Mutations in a minibinder against a Gemmatimonadota plug domain protein

The site considered here asks a binder to cover a surface where positively charged arginines lie among tyrosines, prolines and glycine-containing loops. Covering such a surface displaces water from charged side chains and exposed backbone, and those groups generally need new partners. The target is a TonB-dependent receptor plug domain-containing protein from Gemmatimonadota, and the binder is an 87-residue helical miniprotein. All structures and effects on binding reported here come from computation, not experiment.

Target sequence: MRMNMLRMIAVMAFALAACGPAGTSAPGRGNSRLITEQEIQESPTTNLLETVQRLRPGWLTPRYHGGSRGYPAVFVGSQRYGEIDYLRNVETANVREVHFFDPVAASARFGRNVPFGVIQVIVDIGG

Starting binder sequence: SEEEKRMNKLLDILSEIVSEAYDGEPAEEIERAIKKAIKEFGIKKFLKAMLKIAEEFLPEATFENAKKFFKGLAELAKKLLKEVEKQ

Computed backbone of the complex, before any changes:
Amino acid sequence: MRMNMLRMIAVMAFALAACGPAGTSAPGRGNSRLITEQEIQESPTTNLLETVQRLRPGWLTPRYHGGSRGYPAVFVGSQRYGEIDYLRNVETANVREVHFFDPVAASARFGRNVPFGVIQVIVDIGG
Amino acid sequence: SEEEKRMNKLLDILSEIVSEAYDGEPAEEIERAIKKAIKEFGIKKFLKAMLKIAEEFLPEATFENAKKFFKGLAELAKKLLKEVEKQ
Repeated sequence: MRMNMLRMIAVMAFALAACGPAGTSAPGRGNSRLITEQEIQESPTTNLLETVQRLRPGWLTPRYHGGSRGYPAVFVGSQRYGEIDYLRNVETANVREVHFFDPVAASARFGRNVPFGVIQVIVDIGG
Repeated sequence: SEEEKRMNKLLDILSEIVSEAYDGEPAEEIERAIKKAIKEFGIKKFLKAMLKIAEEFLPEATFENAKKFFKGLAELAKKLLKEVEKQ
């Protein structure tokens, strides 16, 4: 009976959480699913894990899938390399851009073995 | 069980919503996702799932702003659950 009021409160509270410090600190970025070459070059960090944590920390939070909890898979180009800890081994000097695919988008693009999403690293390749 | 499957489905949906909110996705998109989840699962289950996620994600937070976010989310979920249960 009074669920409409409570639903409004829950929705407004979640919206306020979305406007927290992390949310309001990047209104001009435009694409929360992409870290651009410029953003990487402007970051003071040298390994990619720290860069992602600084710029897109929500990519590094766990997801649920079918009763299990896990982290996005890490791809370099089209090759699967592991989980988010692998980003420590990627130096930012070699990185052109980084993409995030949520679990739904990741399944569509990378198949059924990415239930927790994908972080795809695009590196510069000579030749 | 069917109850576990529904909670698991809600946790799947809500963990993505929370991560997107923390990244600063537009408030209108987050609001639409929350309204849809509450319509499908009900406010009590929604708030219980929100609390569970906030409490499970908090120990993994390494920085002050992430700790503040998940602490705030947990406290908000508790407050709203008390309000819902009073009615």

Each trial makes one mutation in the baseline, meaning the best design so far.

Trial 1 makes K52I in helix 3, where the binder's Lys52 only grazes target Tyr64. The calculations indicate that the mutation strongly disfavors complex formation. No reliable pose emerges for the variant, and so faint an original contact does not explain the loss. The starting design remains the baseline.

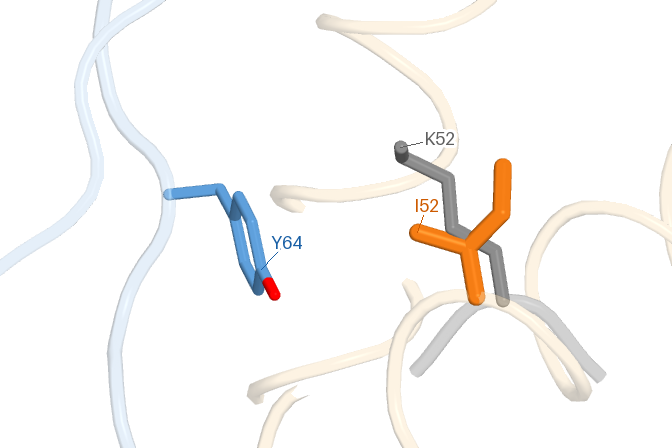
Close-up of K52I and target Tyr64, with the old side chain in gray, the new one in orange and target residues in blue. Here and below, any dashes link polar atoms that lie close in one sampled model; the text follows the consensus of the predictions, so the two can differ.

Trial 2 makes D23N in helix 1. Binder Asp23 lies against target Arg56 and Gly58 and hydrogen-bonds to the Gly58 backbone. The predicted consequence for complex formation is a large gain. Asn23 keeps the same contacts, while binder Tyr22 now also rests on Gly58 and binder Ser19 loses its hydrogen bond to target Thr61. A neutral amide may be cheaper to bury against backbone than a carboxylate of similar size, and it can donate hydrogen bonds as well as accept them. D23N enters the baseline.

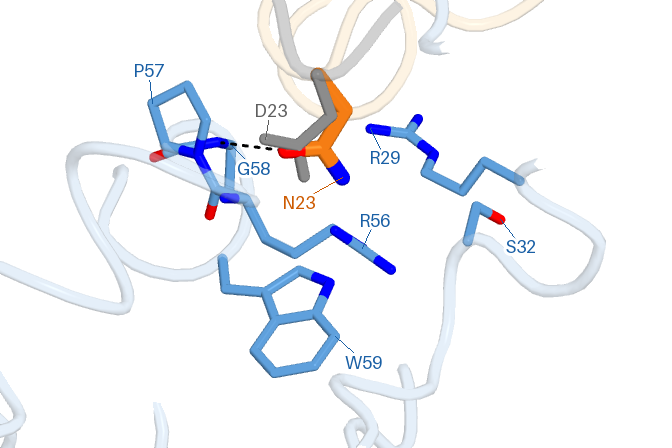
Close-up of D23N with target Arg56, Pro57, Gly58 and Trp59.

Trial 3 makes N65Y in helix 4, where binder Asn65 touches target Pro21 and hydrogen-bonds to target Gln53. When the mutation is introduced, predicted binding is greatly weakened. Tyr65 contacts both residues but forms no hydrogen bond, and binder Phe70 loses contact with target Thr61. The ring seems a poor substitute for a small polar partner to Gln53, and Asn65 stays.

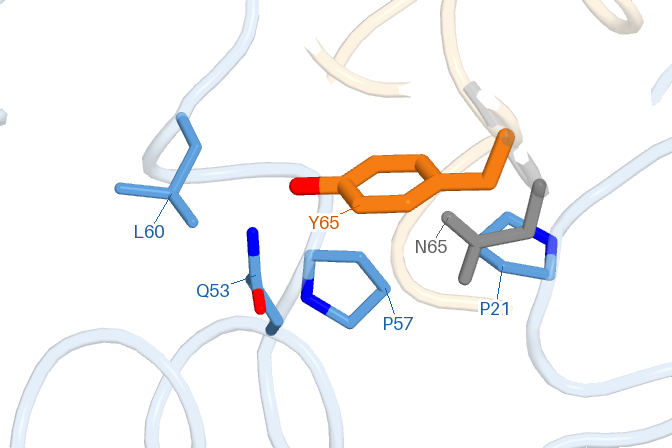
Close-up of N65Y with target Pro21, Gln53, Pro57 and Leu60.

Trial 4 makes E56I in helix 3. Binder Glu56 hydrogen-bonds to target Tyr64 and forms a salt bridge with target Arg69. By the model's reckoning, the variant is a much weaker binder than the baseline. Ile56 leans on Arg69 but can make neither polar interaction, which probably leaves the arginine and tyrosine less well satisfied. The mutation is dropped.

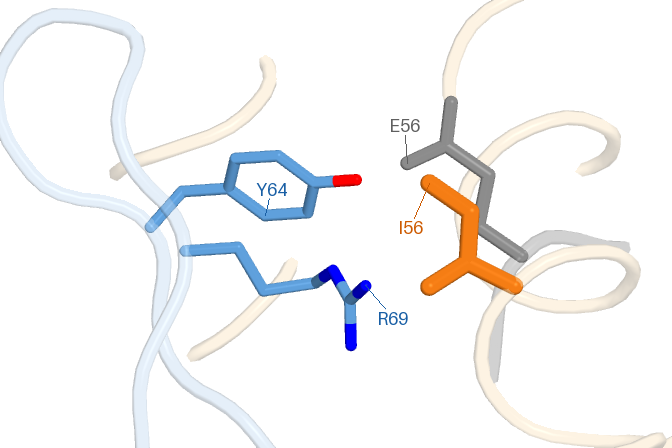
Close-up of E56I with target Tyr64 and Arg69.

Trial 5 makes E25Y in the loop after helix 1, where binder Glu25 hydrogen-bonds to target Ser32. In predicted binding, the advantage goes to the baseline by a wide margin. Tyr25 rests against Ser32 without the hydrogen bond. The mutation also removes a negative charge near target Arg29 and Arg33, which may add to the cost. Glu25 is retained.

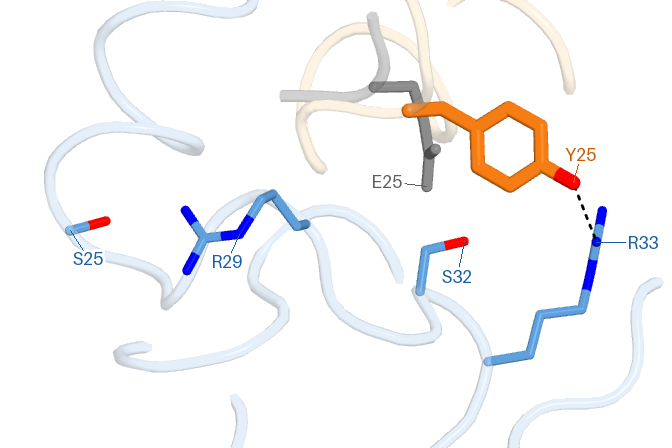
Close-up of E25Y with target Ser25, Arg29, Ser32 and Arg33.

Trial 6 makes N65V, again replacing the binder asparagine that meets target Pro21 and Gln53. The calculations indicate that the mutation disfavors complex formation, though less severely than N65Y. Val65 keeps only the Pro21 contact. Both replacements forfeit the hydrogen bond to Gln53, suggesting that it matters, and the bulk of tyrosine may carry a further penalty. The baseline is unchanged.

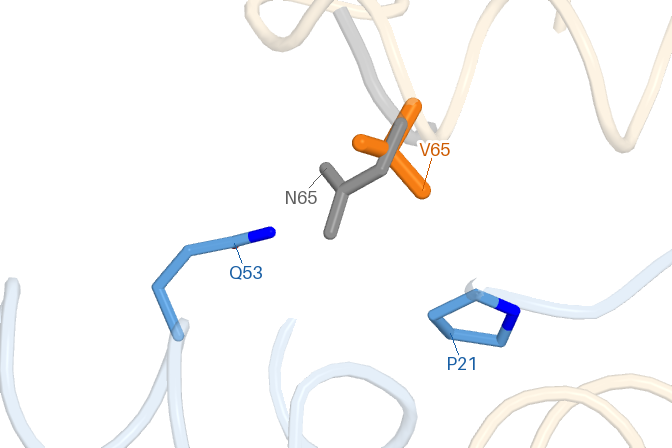
Close-up of N65V with target Pro21 and Gln53.

Trial 7 makes E56D, shortening the binder side chain that pairs with target Tyr64 and Arg69. For complex formation, the computed result is a gain. Asp56 preserves the hydrogen bond and salt bridge and also nestles against Arg69. Binder Phe57 picks up contacts with target Thr61 and Tyr71, although binder Asp12 lets go of target His65 and Gly66. Taken with E56I, this suggests that the position needs a carboxylate and that a shorter one lets helix 3 settle better. E56D joins D23N in the baseline.

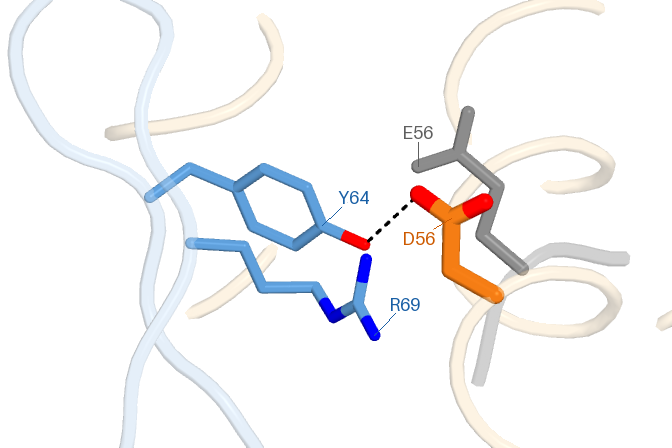
Close-up of E56D with target Tyr64 and Arg69.

Trial 8 makes S19G in helix 1. Binder Ser19 sits against target Gly58 and hydrogen-bonds to its backbone and to target Arg63. With this mutation, predicted binding is left essentially unchanged. Gly19 only brushes target Gly58, Thr61 and Arg63, and binder Glu25 loses its bond to target Ser32, but binder Asp12 recovers its bonds to the target backbone at His65 and Gly66. These shifts may cancel, or the serine may contribute little. The baseline keeps Ser19.

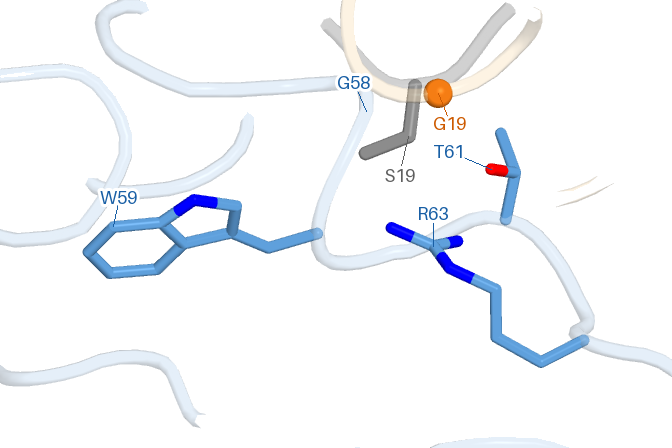
Close-up of S19G with target Gly58, Trp59, Thr61 and Arg63.

Trial 9 makes I38V in helix 2, where binder Ile38 has no consistent contact with the target. The model rates the variant about as good a binder as the baseline. Val38 touches target Met5 and Ile9, in a hydrophobic N-terminal stretch outside the main site. These contacts appear to add little, and the mutation is not adopted.

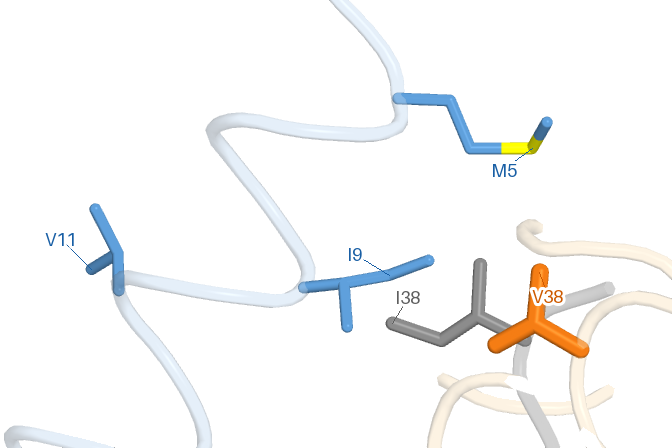
Close-up of I38V with target Met5, Ile9 and Val11.

Trial 10 makes Y22M in helix 1. Binder Tyr22 lies across target Pro57, Gly58 and Thr61 and hydrogen-bonds to target Gln53. The predicted binding comparison favors the baseline. Met22 covers the same patch and reaches target Pro21, but the Gln53 bond is gone, and binder Phe57 trades target Thr61 and Tyr71 for Tyr64. A flexible nonpolar chain apparently replaces only part of what a flat ring with a hydroxyl provides. Tyr22 stays.

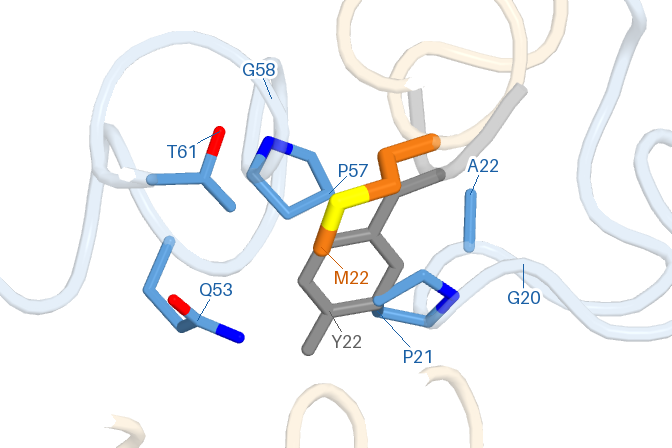
Close-up of Y22M with target Pro21, Gln53, Pro57, Gly58 and Thr61.

Trial 11 makes K35R in helix 2, at a binder lysine that has no lasting contact with the target. The calculations indicate that the mutation is roughly neutral toward complex formation. Arg35 merely skims target Leu6, and exchanging one positive side chain for another away from the main site presumably changes little. The baseline stands.

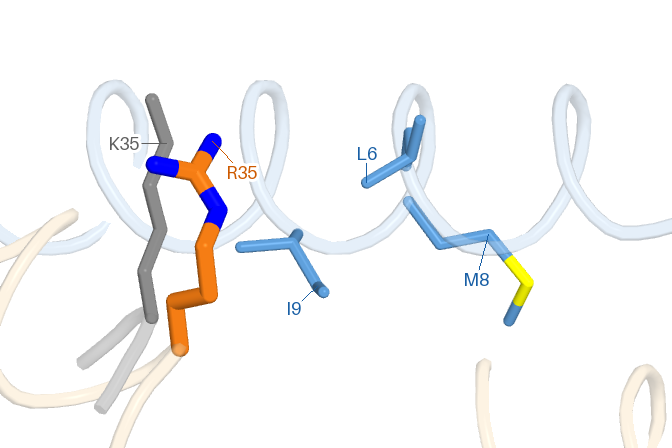
Close-up of K35R with target Leu6, Met8 and Ile9.

Trial 12 makes L11Q in helix 1, where binder Leu11 rests on target Tyr64. The predicted effect on complex formation is a loss. Gln11 still touches Tyr64 and binder Asp12 regains target His65, but binder Phe57 comes away from target Thr61 and Tyr71. A polar amide is probably a poorer cover for the tyrosine ring than leucine, so a contact can persist while losing value. Leu11 is kept.

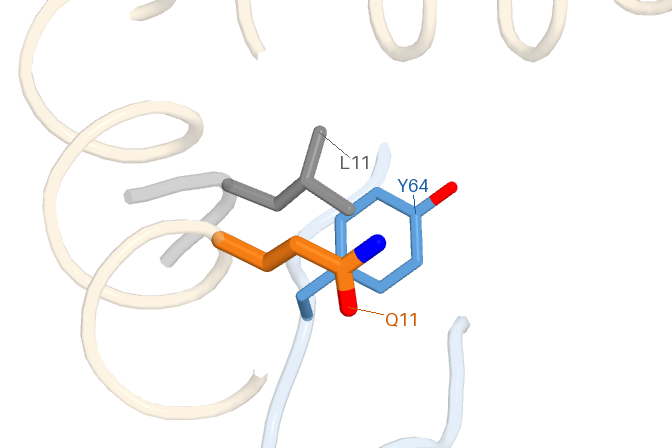
Close-up of L11Q with target Tyr64.

Trial 13 makes E60Y in helix 3. Binder Glu60 forms a salt bridge with target Arg69 and a hydrogen bond with target Tyr71. Once the mutation is introduced, predicted binding is sharply weakened. Tyr60 lies against Arg69 and hydrogen-bonds to it, and its backbone bonds to Tyr71, but the charge pairing is lost. Binder Tyr22 also loses its bond to target Gln53. As with E56I, a neutral side chain seems unable to replace a carboxylate beside Arg69, and the mutation is set aside.

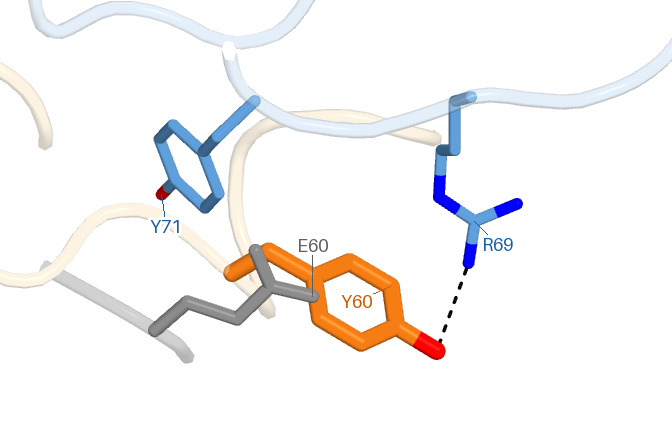
Close-up of E60Y with target Arg69 and Tyr71.

Trial 14 makes I34V in helix 2, where binder Ile34 makes no regular contact with the target. In the model, the variant binds about as well as the baseline. Val34 meets target Val11 and Phe14, again in the N-terminal stretch. As with I38V, new contacts there bring no evident benefit, and the baseline is retained.

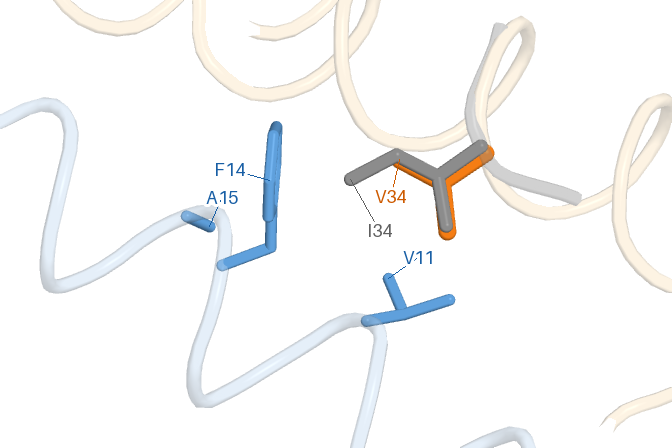
Close-up of I34V with target Val11, Phe14 and Ala15.

Trial 15 makes A66V in helix 4, where binder Ala66 is in marginal contact with target Gln53. On predicted binding, the baseline holds a large advantage. Val66 has no consistent target contact, binder Tyr22 loses its bond to Gln53, and binder Phe57 and Phe63 part from target Tyr71 and Leu49, respectively. The branched side chain may disturb the helix or its packing within the binder, displacing residues that do reach the target. Ala66 remains.

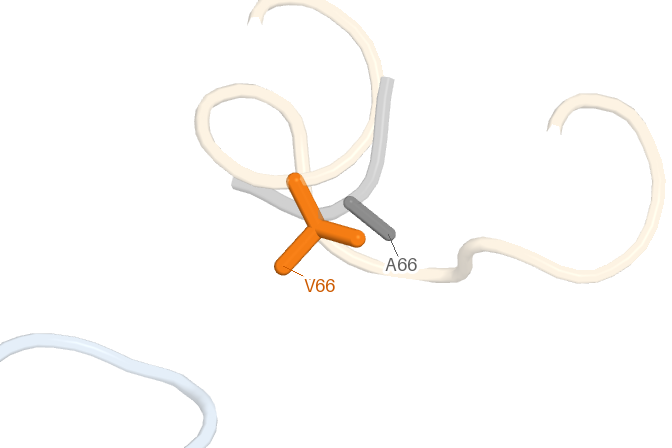
Close-up of A66V, with the old binder superimposed on the new pose.

Trial 16 makes D56P in helix 3, replacing the binder aspartate that bonds to target Tyr64 and pairs with target Arg69. The calculations indicate that the mutation heavily disfavors complex formation. Pro56 hardly reaches Arg69, and binder Tyr22 and Asn65 both lose their bonds to target Gln53. Proline removes the carboxylate, as isoleucine does, and having no backbone NH it probably also distorts the helix. Asp56 is retained.

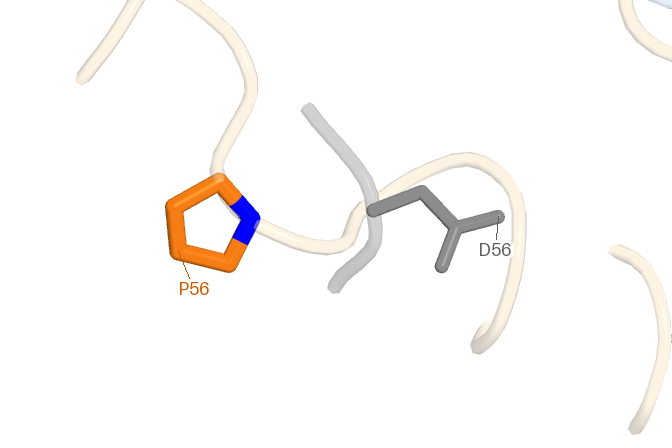
Close-up of D56P, with the old binder overlaid on the new pose.

Trial 17 makes N23R in helix 1, where binder Asn23 lies against target Arg56 and Gly58 and bonds to the Gly58 backbone. The computed consequence for complex formation is a large loss. The model cannot place the variant with confidence, leaving no contacts to interpret. A long cation would plausibly be crowded here and repelled by Arg56. Of aspartate, asparagine and arginine, the compact neutral residue fares best, and it stays.

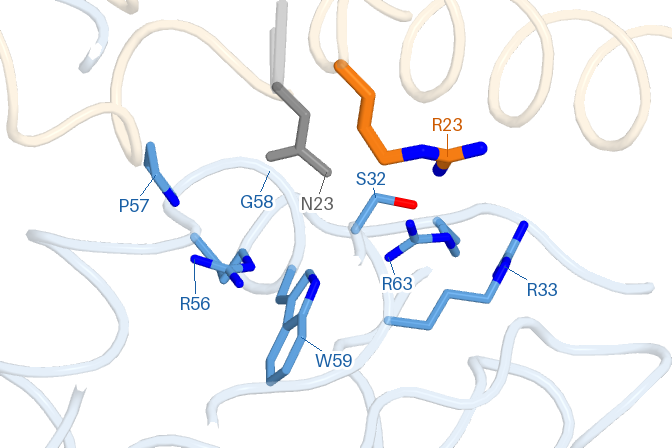
Close-up of N23R with target Arg33, Arg56, Gly58 and Arg63.

Trial 18 makes Y22D, replacing the binder ring that covers target Pro57, Gly58 and Thr61 and bonds to target Gln53. With the mutation in place, predicted binding is greatly weakened. Asp22 touches only Pro57 and Gly58, and binder Asn65 also loses its bond to Gln53. The order of tyrosine, then methionine, then aspartate suggests that this patch needs broad nonpolar cover and tolerates a short charged group poorly. The baseline is unchanged.

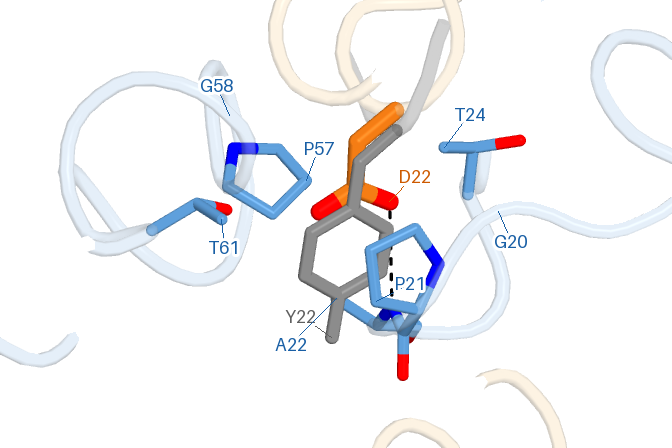
Close-up of Y22D with target Pro21, Pro57, Gly58 and Thr61.

Trial 19 makes S15Q in helix 1, where binder Ser15 sits against target Arg63 and Tyr64. By the model's reckoning, the variant is a far weaker binder than the baseline. No dependable pose is found. The helix may pass too close to this target strand to admit a glutamine, although there is no trustworthy structure to confirm it. Ser15 is kept.

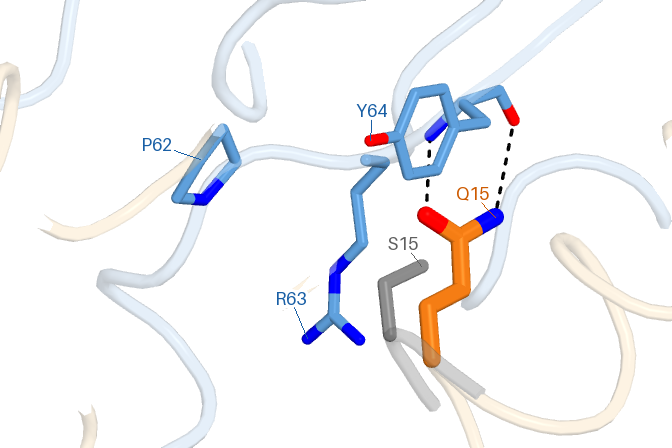
Close-up of S15Q with target Pro62, Arg63 and Tyr64.

The best design overall carries D23N and E56D. It is predicted to bind far better than the starting design, and its interface is modelled with confidence.

Final binder sequence: SEEEKRMNKLLDILSEIVSEAYNGEPAEEIERAIKKAIKEFGIKKFLKAMLKIAEDFLPEATFENAKKFFKGLAELAKKLLKEVEKQ

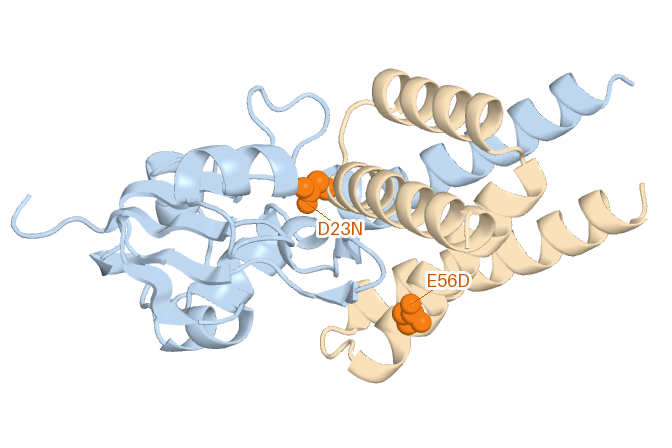
The final complex, with the target in pale blue, the binder in pale orange and the side chains that differ from the start as orange spheres.

The predictions favor a binder that meets target Arg69 with carboxylates at positions 56 and 60, the first preferably an aspartate that also bonds to target Tyr64. Around target Pro57 and Gly58 they favor neutral residues, with tyrosine at binder position 22 and asparagine at 23. Target Gln53 appears to want hydrogen-bonding partners, supplied by binder Tyr22 and Asn65. Leucine at binder position 11 is preferred over glutamine against target Tyr64, and glutamate at 25 over tyrosine beside target Ser32. Binder Phe57, Phe63 and Phe70 add packing, and binder Glu16 and Glu20 pair with target Arg63 and Arg33, but no trial tests these residues.

The predictions argue against enlarging binder Ser15 or Ala66, placing a charge at 22 or 23, putting proline at 56, or trading the polar contacts at 25, 56, 60 and 65 for nonpolar or aromatic bulk. They also favor keeping binder Lys52, for reasons the contacts do not reveal. Glycine at 19 and conservative mutations at 34, 35 and 38 make little predicted difference. The computed gains against this target come from small adjustments of charge and length in side chains that already have a polar partner.